# Reshaping a minibinder against a mycobacterial single-stranded DNA-binding protein

The target was single-stranded DNA-binding protein from Mycobacteriaceae.

Target sequence: MFETPITVVGNIVTNPFRQRVGDQEVIRFRMASNSRRRTPDGGWEPGNSLFVSVSCWGKLVTGVGASLGKGDAVIVVGQVYTSEYDDREGVRRSSVEVRATAVGPDLNRCVARIETLRQTGAPGAADAPEAAETDADADTDVPSDELGDTADPEALPLSA

Starting binder: NFEDEEVEWMKEQLEDAGEVAKILKRKLKNGEATEEEKRMLKMIEQGNPDFSEVRKLYLKYKNQ

The two are predicted to dock like this:
Amino acid sequence: MFETPITVVGNIVTNPFRQRVGDQEVIRFRMASNSRRRTPDGGWEPGNSLFVSVSCWGKLVTGVGASLGKGDAVIVVGQVYTSEYDDREGVRRSSVEVRATAVGPDLNRCVARIETLRQTGAPGAADAPEAAETDADADTDVPSDELGDTADPEALPLSA
Amino acid sequence: NFEDEEVEWMKEQLEDAGEVAKILKRKLKNGEATEEEKRMLKMIEQGNPDFSEVRKLYLKYKNQ
């Protein structure tokens, strides 16, 4: 109930890694959100930085694993909290954690091609999402041209 | 650098959670899990582990 929602806009700064935990998979990565501030002479200099550890569980793993990597400009939506842990030397440390509910490319800073998950109801046939980087799904590419009857009502974004 | 150390901790947290989940599943199957252990396993399986508590339990089990 009292979890804090957050939206973080920035860049992935470590290689996302995938790992199995129990019956689930998770992808984790570090992310930086760097601000800039105006100098008195009208230029720009680095401002404050926010570094967070992002955890992507469950259904996010397929999309993040297939789509995103170190350096990518991303938007992460989720819940933020402080995690405390003892390191190997017994020193208490803390980190800002985000448990992601959504992750996507920041299209103000990149171009992306969307491959929709089919929602077949059987993701256990996650038939090699790693192998999906071969052009197998790209060969079925979007036939939206053949359905160009109307101005795509579900994709009426106001900006190009 | 600092990010490499943070990544290593992030991996260790997941390894701890994986080992704890394995142990807790065995204990649950054998009827040996306490109520707190059942709750922790449920949280791990919901993708919401408390990594600090997981770490404490991992070290407790390792010390046995």

All structures and effects on binding described here were inferred by computation, and none was measured.

## The first helix and the target's strands

The first variant combined p.Glu3Asp, p.Leu14Val and p.Glu45Gln. Binder Glu3 had formed a salt bridge with target Arg30, Leu14 had nestled among target Phe17, Gln19, Val21, Val26 and Arg28, and Glu45 had made a backbone hydrogen bond with target Gln24. The predicted binding call was a loss, so the starting design remained the current lead. Gln45 kept its bond, but Asp3 lost the salt bridge and Val14 no longer reached Phe17. Either shortened side chain could have been responsible.

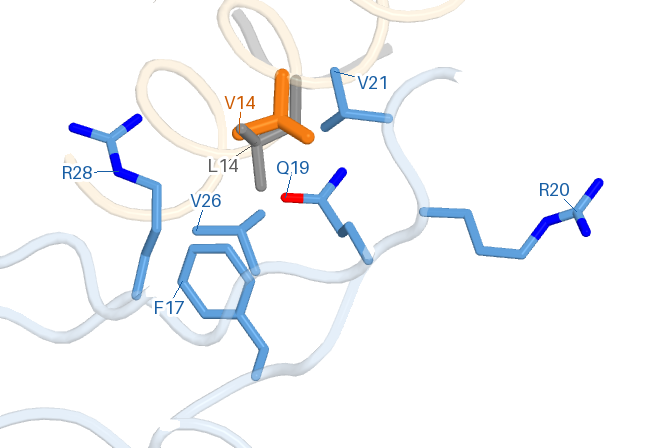
The p.Leu14Val swap near target Phe17, Val21, Val26 and Arg28, with the old side chain gray, the new one orange and target residues blue. Only one of the repeated predictions is pictured each time, with dashes for its possible hydrogen bonds; only those that persist from model to model count as bonds in the text.

Next came p.Glu6Ala, p.Glu15Trp and p.Pro49Asp. Binder Glu6 had rested on target Arg30, Glu15 had grazed target Gln19, and Pro49 had lain against target Trp57. The swaps were predicted to render the binder far less potent, and were dropped. No reliable bound arrangement emerged, so the cause was unclear, although a charged aspartate is generally a poor substitute for proline against an aromatic ring.

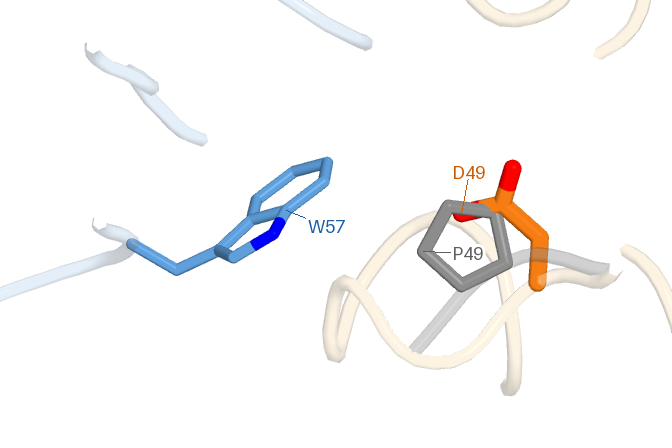
The p.Pro49Asp swap beside target Trp57, with the variant overlaid on the earlier design's pose.

The p.Trp9Arg, p.Asp16Gln and p.Asp50Asn variant altered one contacting residue, Trp9, which had leaned on target Tyr85; neither aspartate had a steady partner. Against the current lead, its predicted binding was judged better, and all three swaps were carried forward. Arg9 stayed on Tyr85 and added a hydrogen bond to target Ser95, while binder Glu6 gained one to Tyr85. Gln16 and Asn50 made no lasting contact. The new bonds or the removal of two negative charges may have helped.

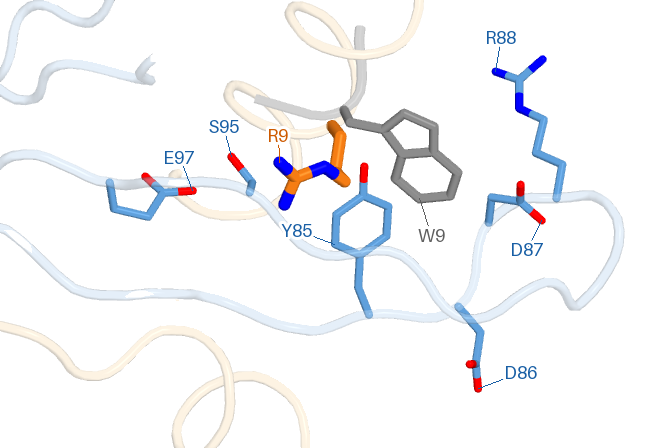
The p.Trp9Arg swap near target Tyr85, Ser95 and Glu97.

On this background, p.Glu6Asp and p.Glu15Thr replaced the glutamate bonded to target Tyr85 and the one brushing target Gln19. The computed binding outcome was a gain, and this variant became the current lead. Asp6 formed a salt bridge with target Arg30, Thr15 hydrogen-bonded to Gln19, and binder Glu3 paired with target Lys70. Both shorter side chains seemed to suit the spacing to their partners, though neither was tested alone.

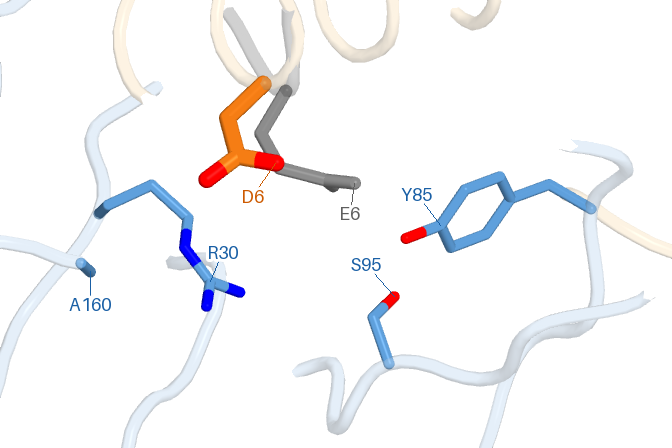
The p.Glu6Asp swap near target Arg30 and Tyr85.

Another variant carried p.Phe2Glu, p.Leu14Ile and p.Ser52Pro. Binder Phe2 had no steady contact, Leu14 filled the patch around target Phe17, and Ser52 hydrogen-bonded to target Ser83 and the backbone of Glu84. With these swaps, modelled binding appeared greatly diminished, and the current lead stood. Glu2 found no partner, and Ile14 reached target Trp57 but left Phe17. Pro52, which cannot donate a hydrogen bond, merely rested on Ser83. The lost bonds and the branched shape of isoleucine were both plausible causes.

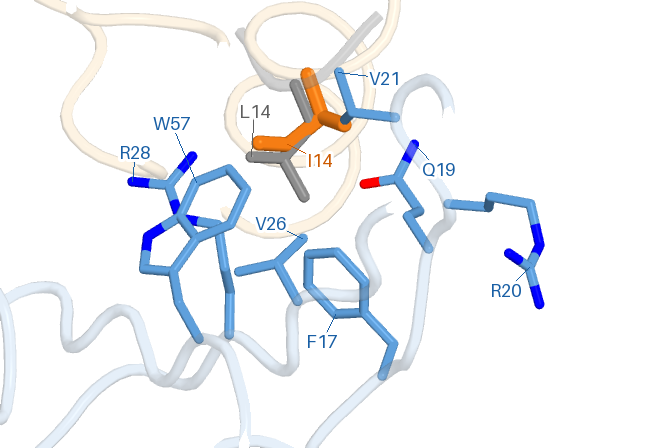
The p.Leu14Ile swap among target Phe17, Val21, Val26, Arg28 and Trp57.

## Around target Tyr85 and the binder's loop

The single swap p.Arg9Phe removed a side chain that lay on target Tyr85, close to the like charge of target Arg30. The model estimated that binding hardly changed, and Arg9 was retained. Phe9 also lay on Tyr85, while the contact between binder Glu5 and target Arg88 disappeared. Position 9 apparently did not need a positive charge.

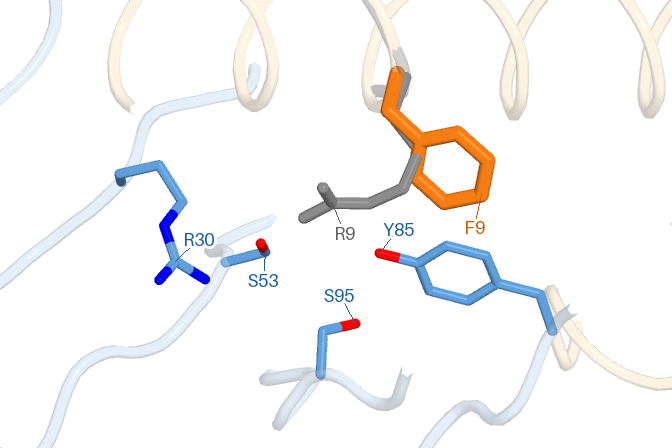
The p.Arg9Phe swap near target Arg30, Tyr85 and Ser95.

In the variant with p.Arg9Leu, p.Gly47Met and p.Asn48Glu, the same arginine changed along with two loop residues. Gly47 had made a backbone hydrogen bond with target Trp57, and Asn48 had bonded to the target's Glu3 and Arg99. The predicted call was a heavy loss, and nothing was kept. The model could not place this binder with confidence. Methionine may have restricted a turn that needed glycine's flexibility, or Glu48 may have been repelled by target Glu3.

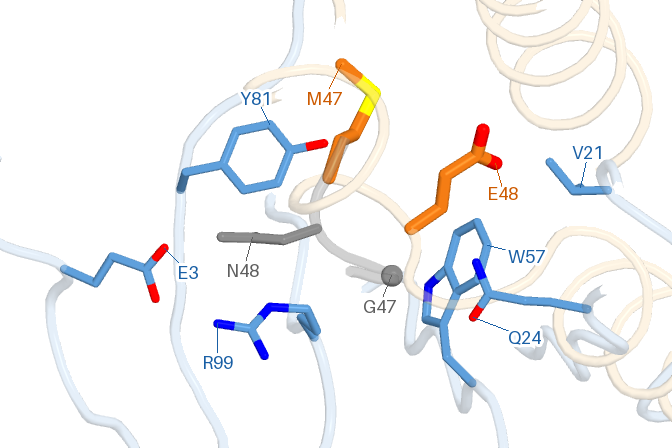
The p.Gly47Met and p.Asn48Glu swaps near target Glu3, Trp57 and Arg99, overlaid on the earlier design's pose.

Then p.Arg9Phe returned, paired with p.Asn50Asp. In the current lead, Arg9 touched target Tyr85 and Asn50 had settled against target Tyr81. The pair rendered the binder less potent in the prediction and was set aside. Phe9 held on to Tyr85, but Asp50 only skimmed Tyr81. Because p.Arg9Phe alone had been neutral, the aspartate was the likelier cause, perhaps because a charged group is costlier to shield from water than an amide.

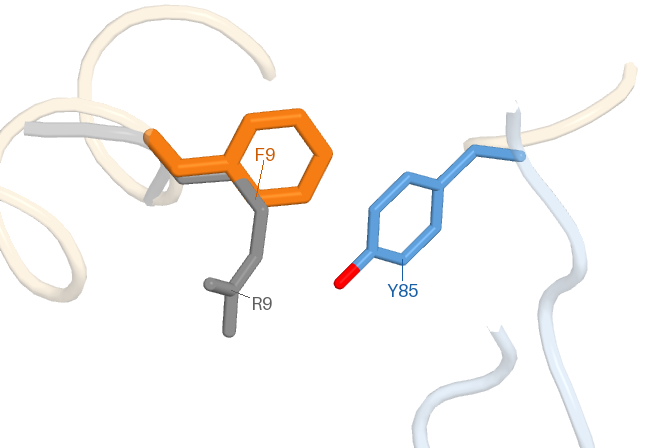
The p.Arg9Phe swap beside target Tyr85, with the old binder overlaid on the new pose.

The p.Pro49Ala and p.Arg55Leu variant changed the proline that lay on target Trp57 and made a backbone bond to target Tyr81, plus the arginine that paired with target Asp86. Its predicted binding was judged about equivalent, leaving the current lead in place. Ala49 kept only a faint touch on Tyr81, and Leu55 had no steady partner. Binder Phe51 gained a contact with target Glu97, but the contacts did not readily explain why so many losses were tolerated.

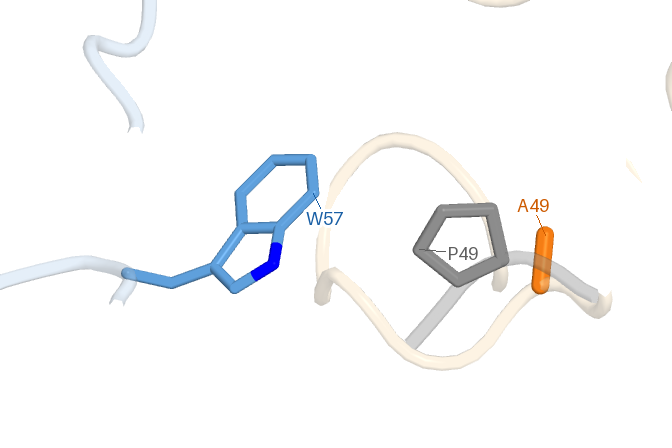
The p.Pro49Ala swap beside target Trp57.

The swaps p.Asp6Gly, p.Glu45Arg and p.Phe51Ser were tried together. Asp6 had paired with target Arg30, Glu45 had its backbone bond with target Gln24, and Phe51 had pressed on target Arg28 while its backbone bonded to Tyr81. Relative to the current lead, the computed outcome was a large loss, and the variant was discarded. Arg45 preserved the backbone bond, but Gly6 scarcely met Arg30 and Ser51 only brushed target Ser83. Removing the partners of two target arginines at once probably cost the most.

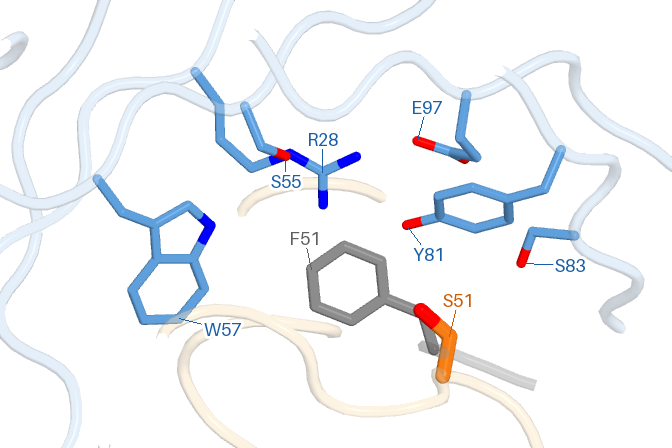
The p.Phe51Ser swap near target Arg28, Tyr81 and Ser83.

With p.Ala17Thr, p.Gly18Leu and p.Pro49Tyr, three residues grew larger. Binder Ala17 and Gly18 had lightly touched target Val21, and Pro49 had engaged target Trp57 and Tyr81. Predicted binding appeared sharply reduced, so none was adopted. Thr17 lost contact, Leu18 pressed on Val21, and Tyr49 met Trp57 without the bond to Tyr81. Binder Met10 and Lys11 also lost their backbone bonds to the target, suggesting that the added bulk had nudged the first helix out of place.

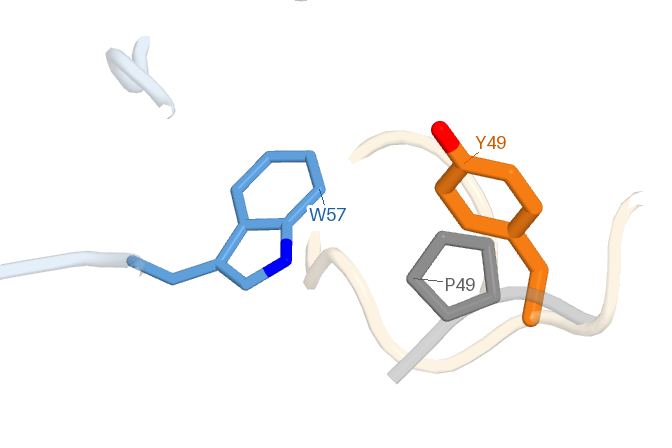
The p.Pro49Tyr swap beside target Trp57.

Tested alone, p.Arg9Gln again replaced the arginine lying on target Tyr85 near Arg30. The model estimated essentially no change in binding, and the current lead was kept. Gln9 stayed against Tyr85, as tryptophan, arginine and phenylalanine had. This position seemed to accept varied chemistry, provided the side chain reached the ring.

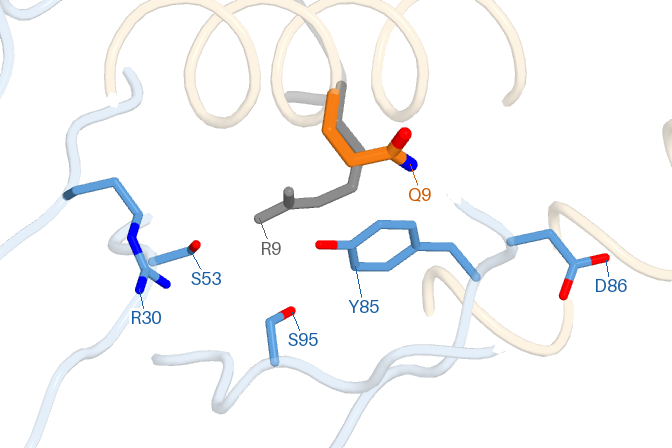
The p.Arg9Gln swap near target Arg30 and Tyr85.

## Around target Phe17 and Arg28

One variant joined p.Lys11Ala with p.Gln13Met. Binder Lys11 had lain along target Phe17 and made a backbone bond with Gln19, while Gln13 had hydrogen-bonded to target Arg28. The binding call was a steep predicted loss, and both swaps were abandoned. No dependable complex was obtained. Alanine would cover less of Phe17, and methionine is a poor hydrogen-bond partner for arginine, but their effects could not be separated.

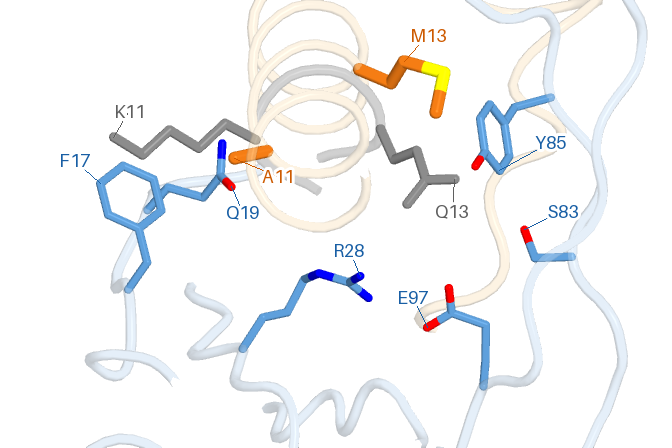
The p.Lys11Ala and p.Gln13Met swaps near target Phe17, Gln19 and Arg28.

The swap p.Gln13Asp changed only the glutamine bonded to target Arg28. It was predicted to render the binder more potent, and the variant became the current lead. Asp13 turned the neutral hydrogen bond into a salt bridge, which apparently outweighed its closeness to the like charge of target Glu97. Binder Arg55 also shifted from target Asp86 to Tyr85 and the backbone of Glu84.

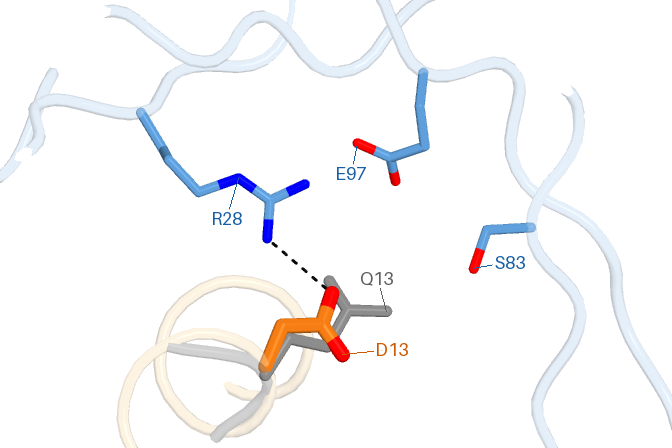
The p.Gln13Asp swap near target Arg28 and Glu97.

One position along, p.Leu14Asp replaced the leucine seated among target Phe17, Gln19, Val21, Val26 and Arg28. Compared with the current lead, its modelled binding was judged far worse, and leucine stayed. Asp14 formed a salt bridge with Arg28 but lost Phe17 and Val26, and binder Met10 lost its backbone bond to Arg28. An added ion pair evidently could not pay for placing a charge in a largely nonpolar patch. Like valine and isoleucine, aspartate failed to reach Phe17.

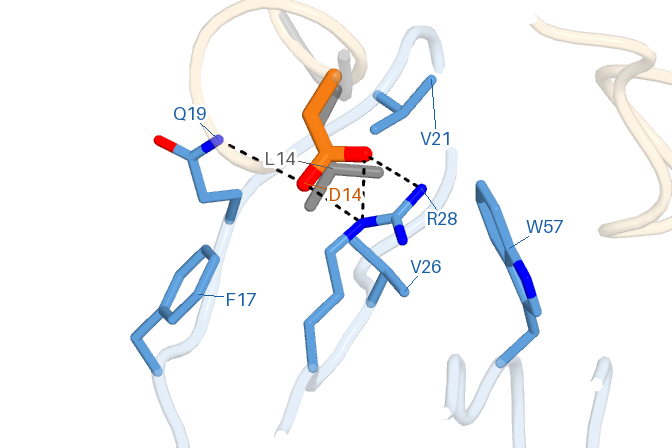
The p.Leu14Asp swap among target Phe17, Val21, Val26 and Arg28.

## Target Arg88, Gln24 and neighboring contacts

The p.Glu5Ala variant trimmed a side chain that had rested on target Arg88. The predicted outcome against the current lead was a wash, so Glu5 remained. Ala5 had no steady contact, implying that this touch on a target loop contributed little. The neutral swaps at position 9 had shed the same contact.

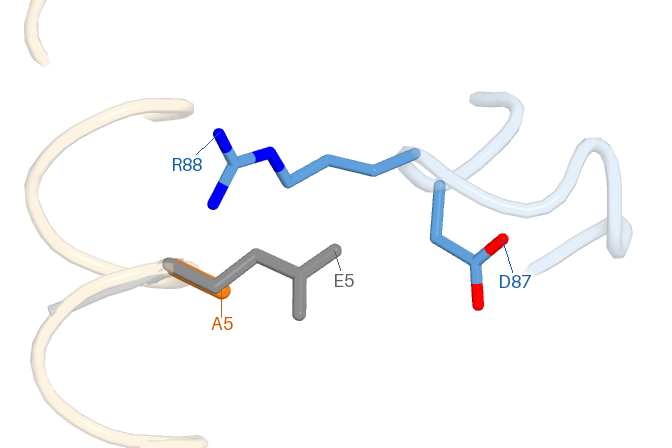
The p.Glu5Ala swap near target Asp87 and Arg88.

The pair p.Glu45Asp and p.Asn50Gly shortened the residue whose backbone bonded to target Gln24 and the one lying on target Tyr81. In their presence, computed binding appeared diminished, and they were not retained. Asp45 kept the bond, as glutamine and arginine had. Gly50, however, made only slight contact with Tyr81, and binder Phe51 lost its backbone bond to that residue. As with aspartate at position 50, a weaker hold on Tyr81 was the likely explanation.

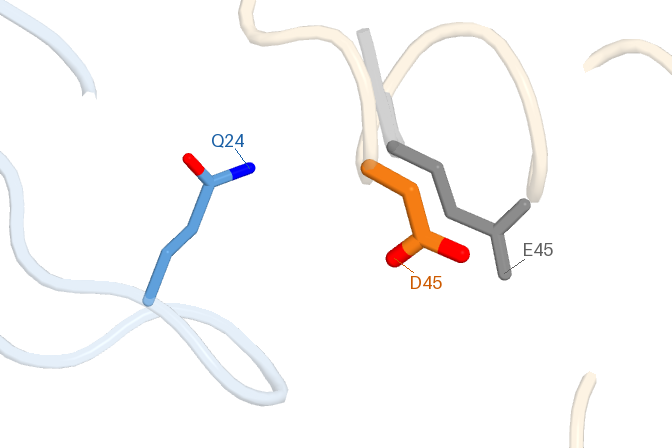
The p.Glu45Asp swap beside target Gln24.

Three aromatic residues arrived with p.Glu5Trp, p.Gly47Tyr and p.Asn48Trp. Glu5 had touched target Arg88, Gly47 had skirted target Gln24, Trp57 and Arg99, and Asn48 had bonded to target Glu3 and Arg99. The model estimated that binding fell drastically, and the current lead held. It found no trustworthy placement, as had happened when positions 47 and 48 changed before. The loop may have had no room for large rings.

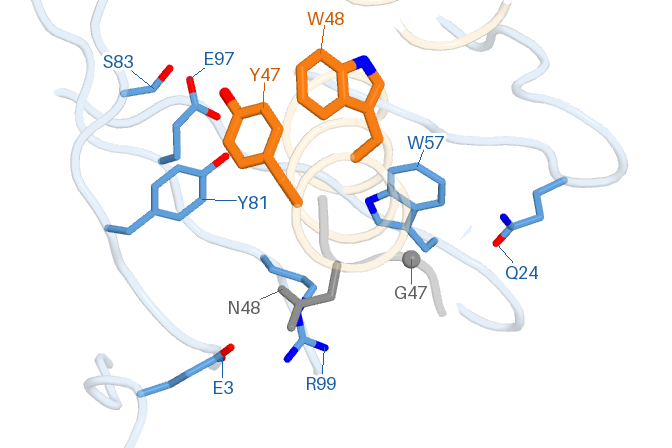
The p.Gly47Tyr and p.Asn48Trp swaps near target Glu3, Trp57 and Arg99, overlaid on the earlier design's pose.

A further variant brought together p.Asp6Glu, p.Met10His and p.Ile44Met. Asp6 had paired with target Arg30, Met10 had fitted among target Phe17, Arg28, Phe29 and Arg30, and Ile44 had made a backbone bond with target Gln24. The predicted call was a severe loss, and the swaps were rejected. The binder's position was too uncertain to assign contacts. Since earlier leads had accommodated Glu6, suspicion fell more on the rigid, polar histidine replacing a flexible, nonpolar methionine, though this was not isolated.

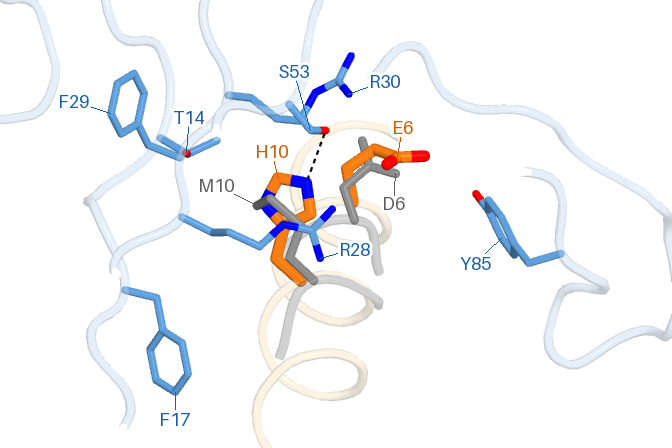
The p.Met10His and p.Asp6Glu swaps near target Phe17, Arg28, Phe29 and Arg30.

## The interface as a whole

The best design carried p.Glu6Asp, p.Trp9Arg, p.Gln13Asp, p.Glu15Thr, p.Asp16Gln and p.Asp50Asn. It had a confidently modelled interface and was predicted to bind far better than the starting binder.

Final binder: NFEDEDVERMKEDLTQAGEVAKILKRKLKNGEATEEEKRMLKMIEQGNPNFSEVRKLYLKYKNQ

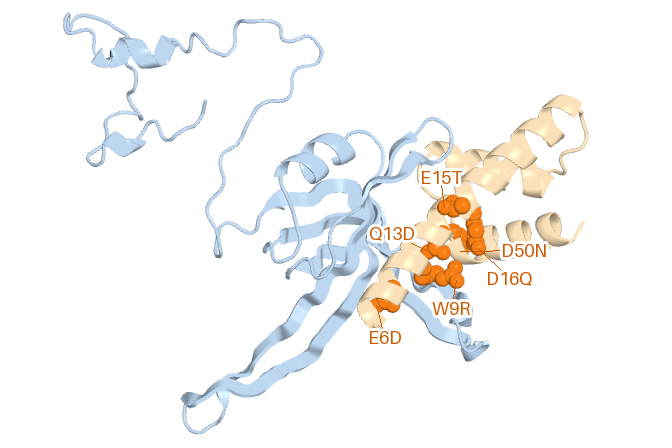
The final complex, with the target pale blue, the binder pale orange and side chains differing from the start shown as orange spheres.

The predictions favored a first helix with a nonpolar center and short polar residues around it. Binder Met10 and Leu14, supported by Val7 and Lys11, covered the patch around target Phe17. Aspartates at positions 6 and 13 paired with target Arg30 and Arg28, and Thr15 bonded to target Gln19. Of these choices, Asp13 had the clearest support, having been tested alone.

Beyond that helix, the favored binder kept a small Gly47, Asn48 facing target Glu3 and Arg99, Asn50 on target Tyr81, Phe51 on target Arg28, and Ser52 bonding to target Ser83 and Glu84. Positions 5 and 9 tolerated change, as did Ala49 and Leu55 together. The predictions argued against a charge at position 14 and, less firmly because the swaps came in groups, against valine or isoleucine there, histidine at 10, aspartate or glycine at 50, proline at 52, and added bulk at 18 or 47 to 49.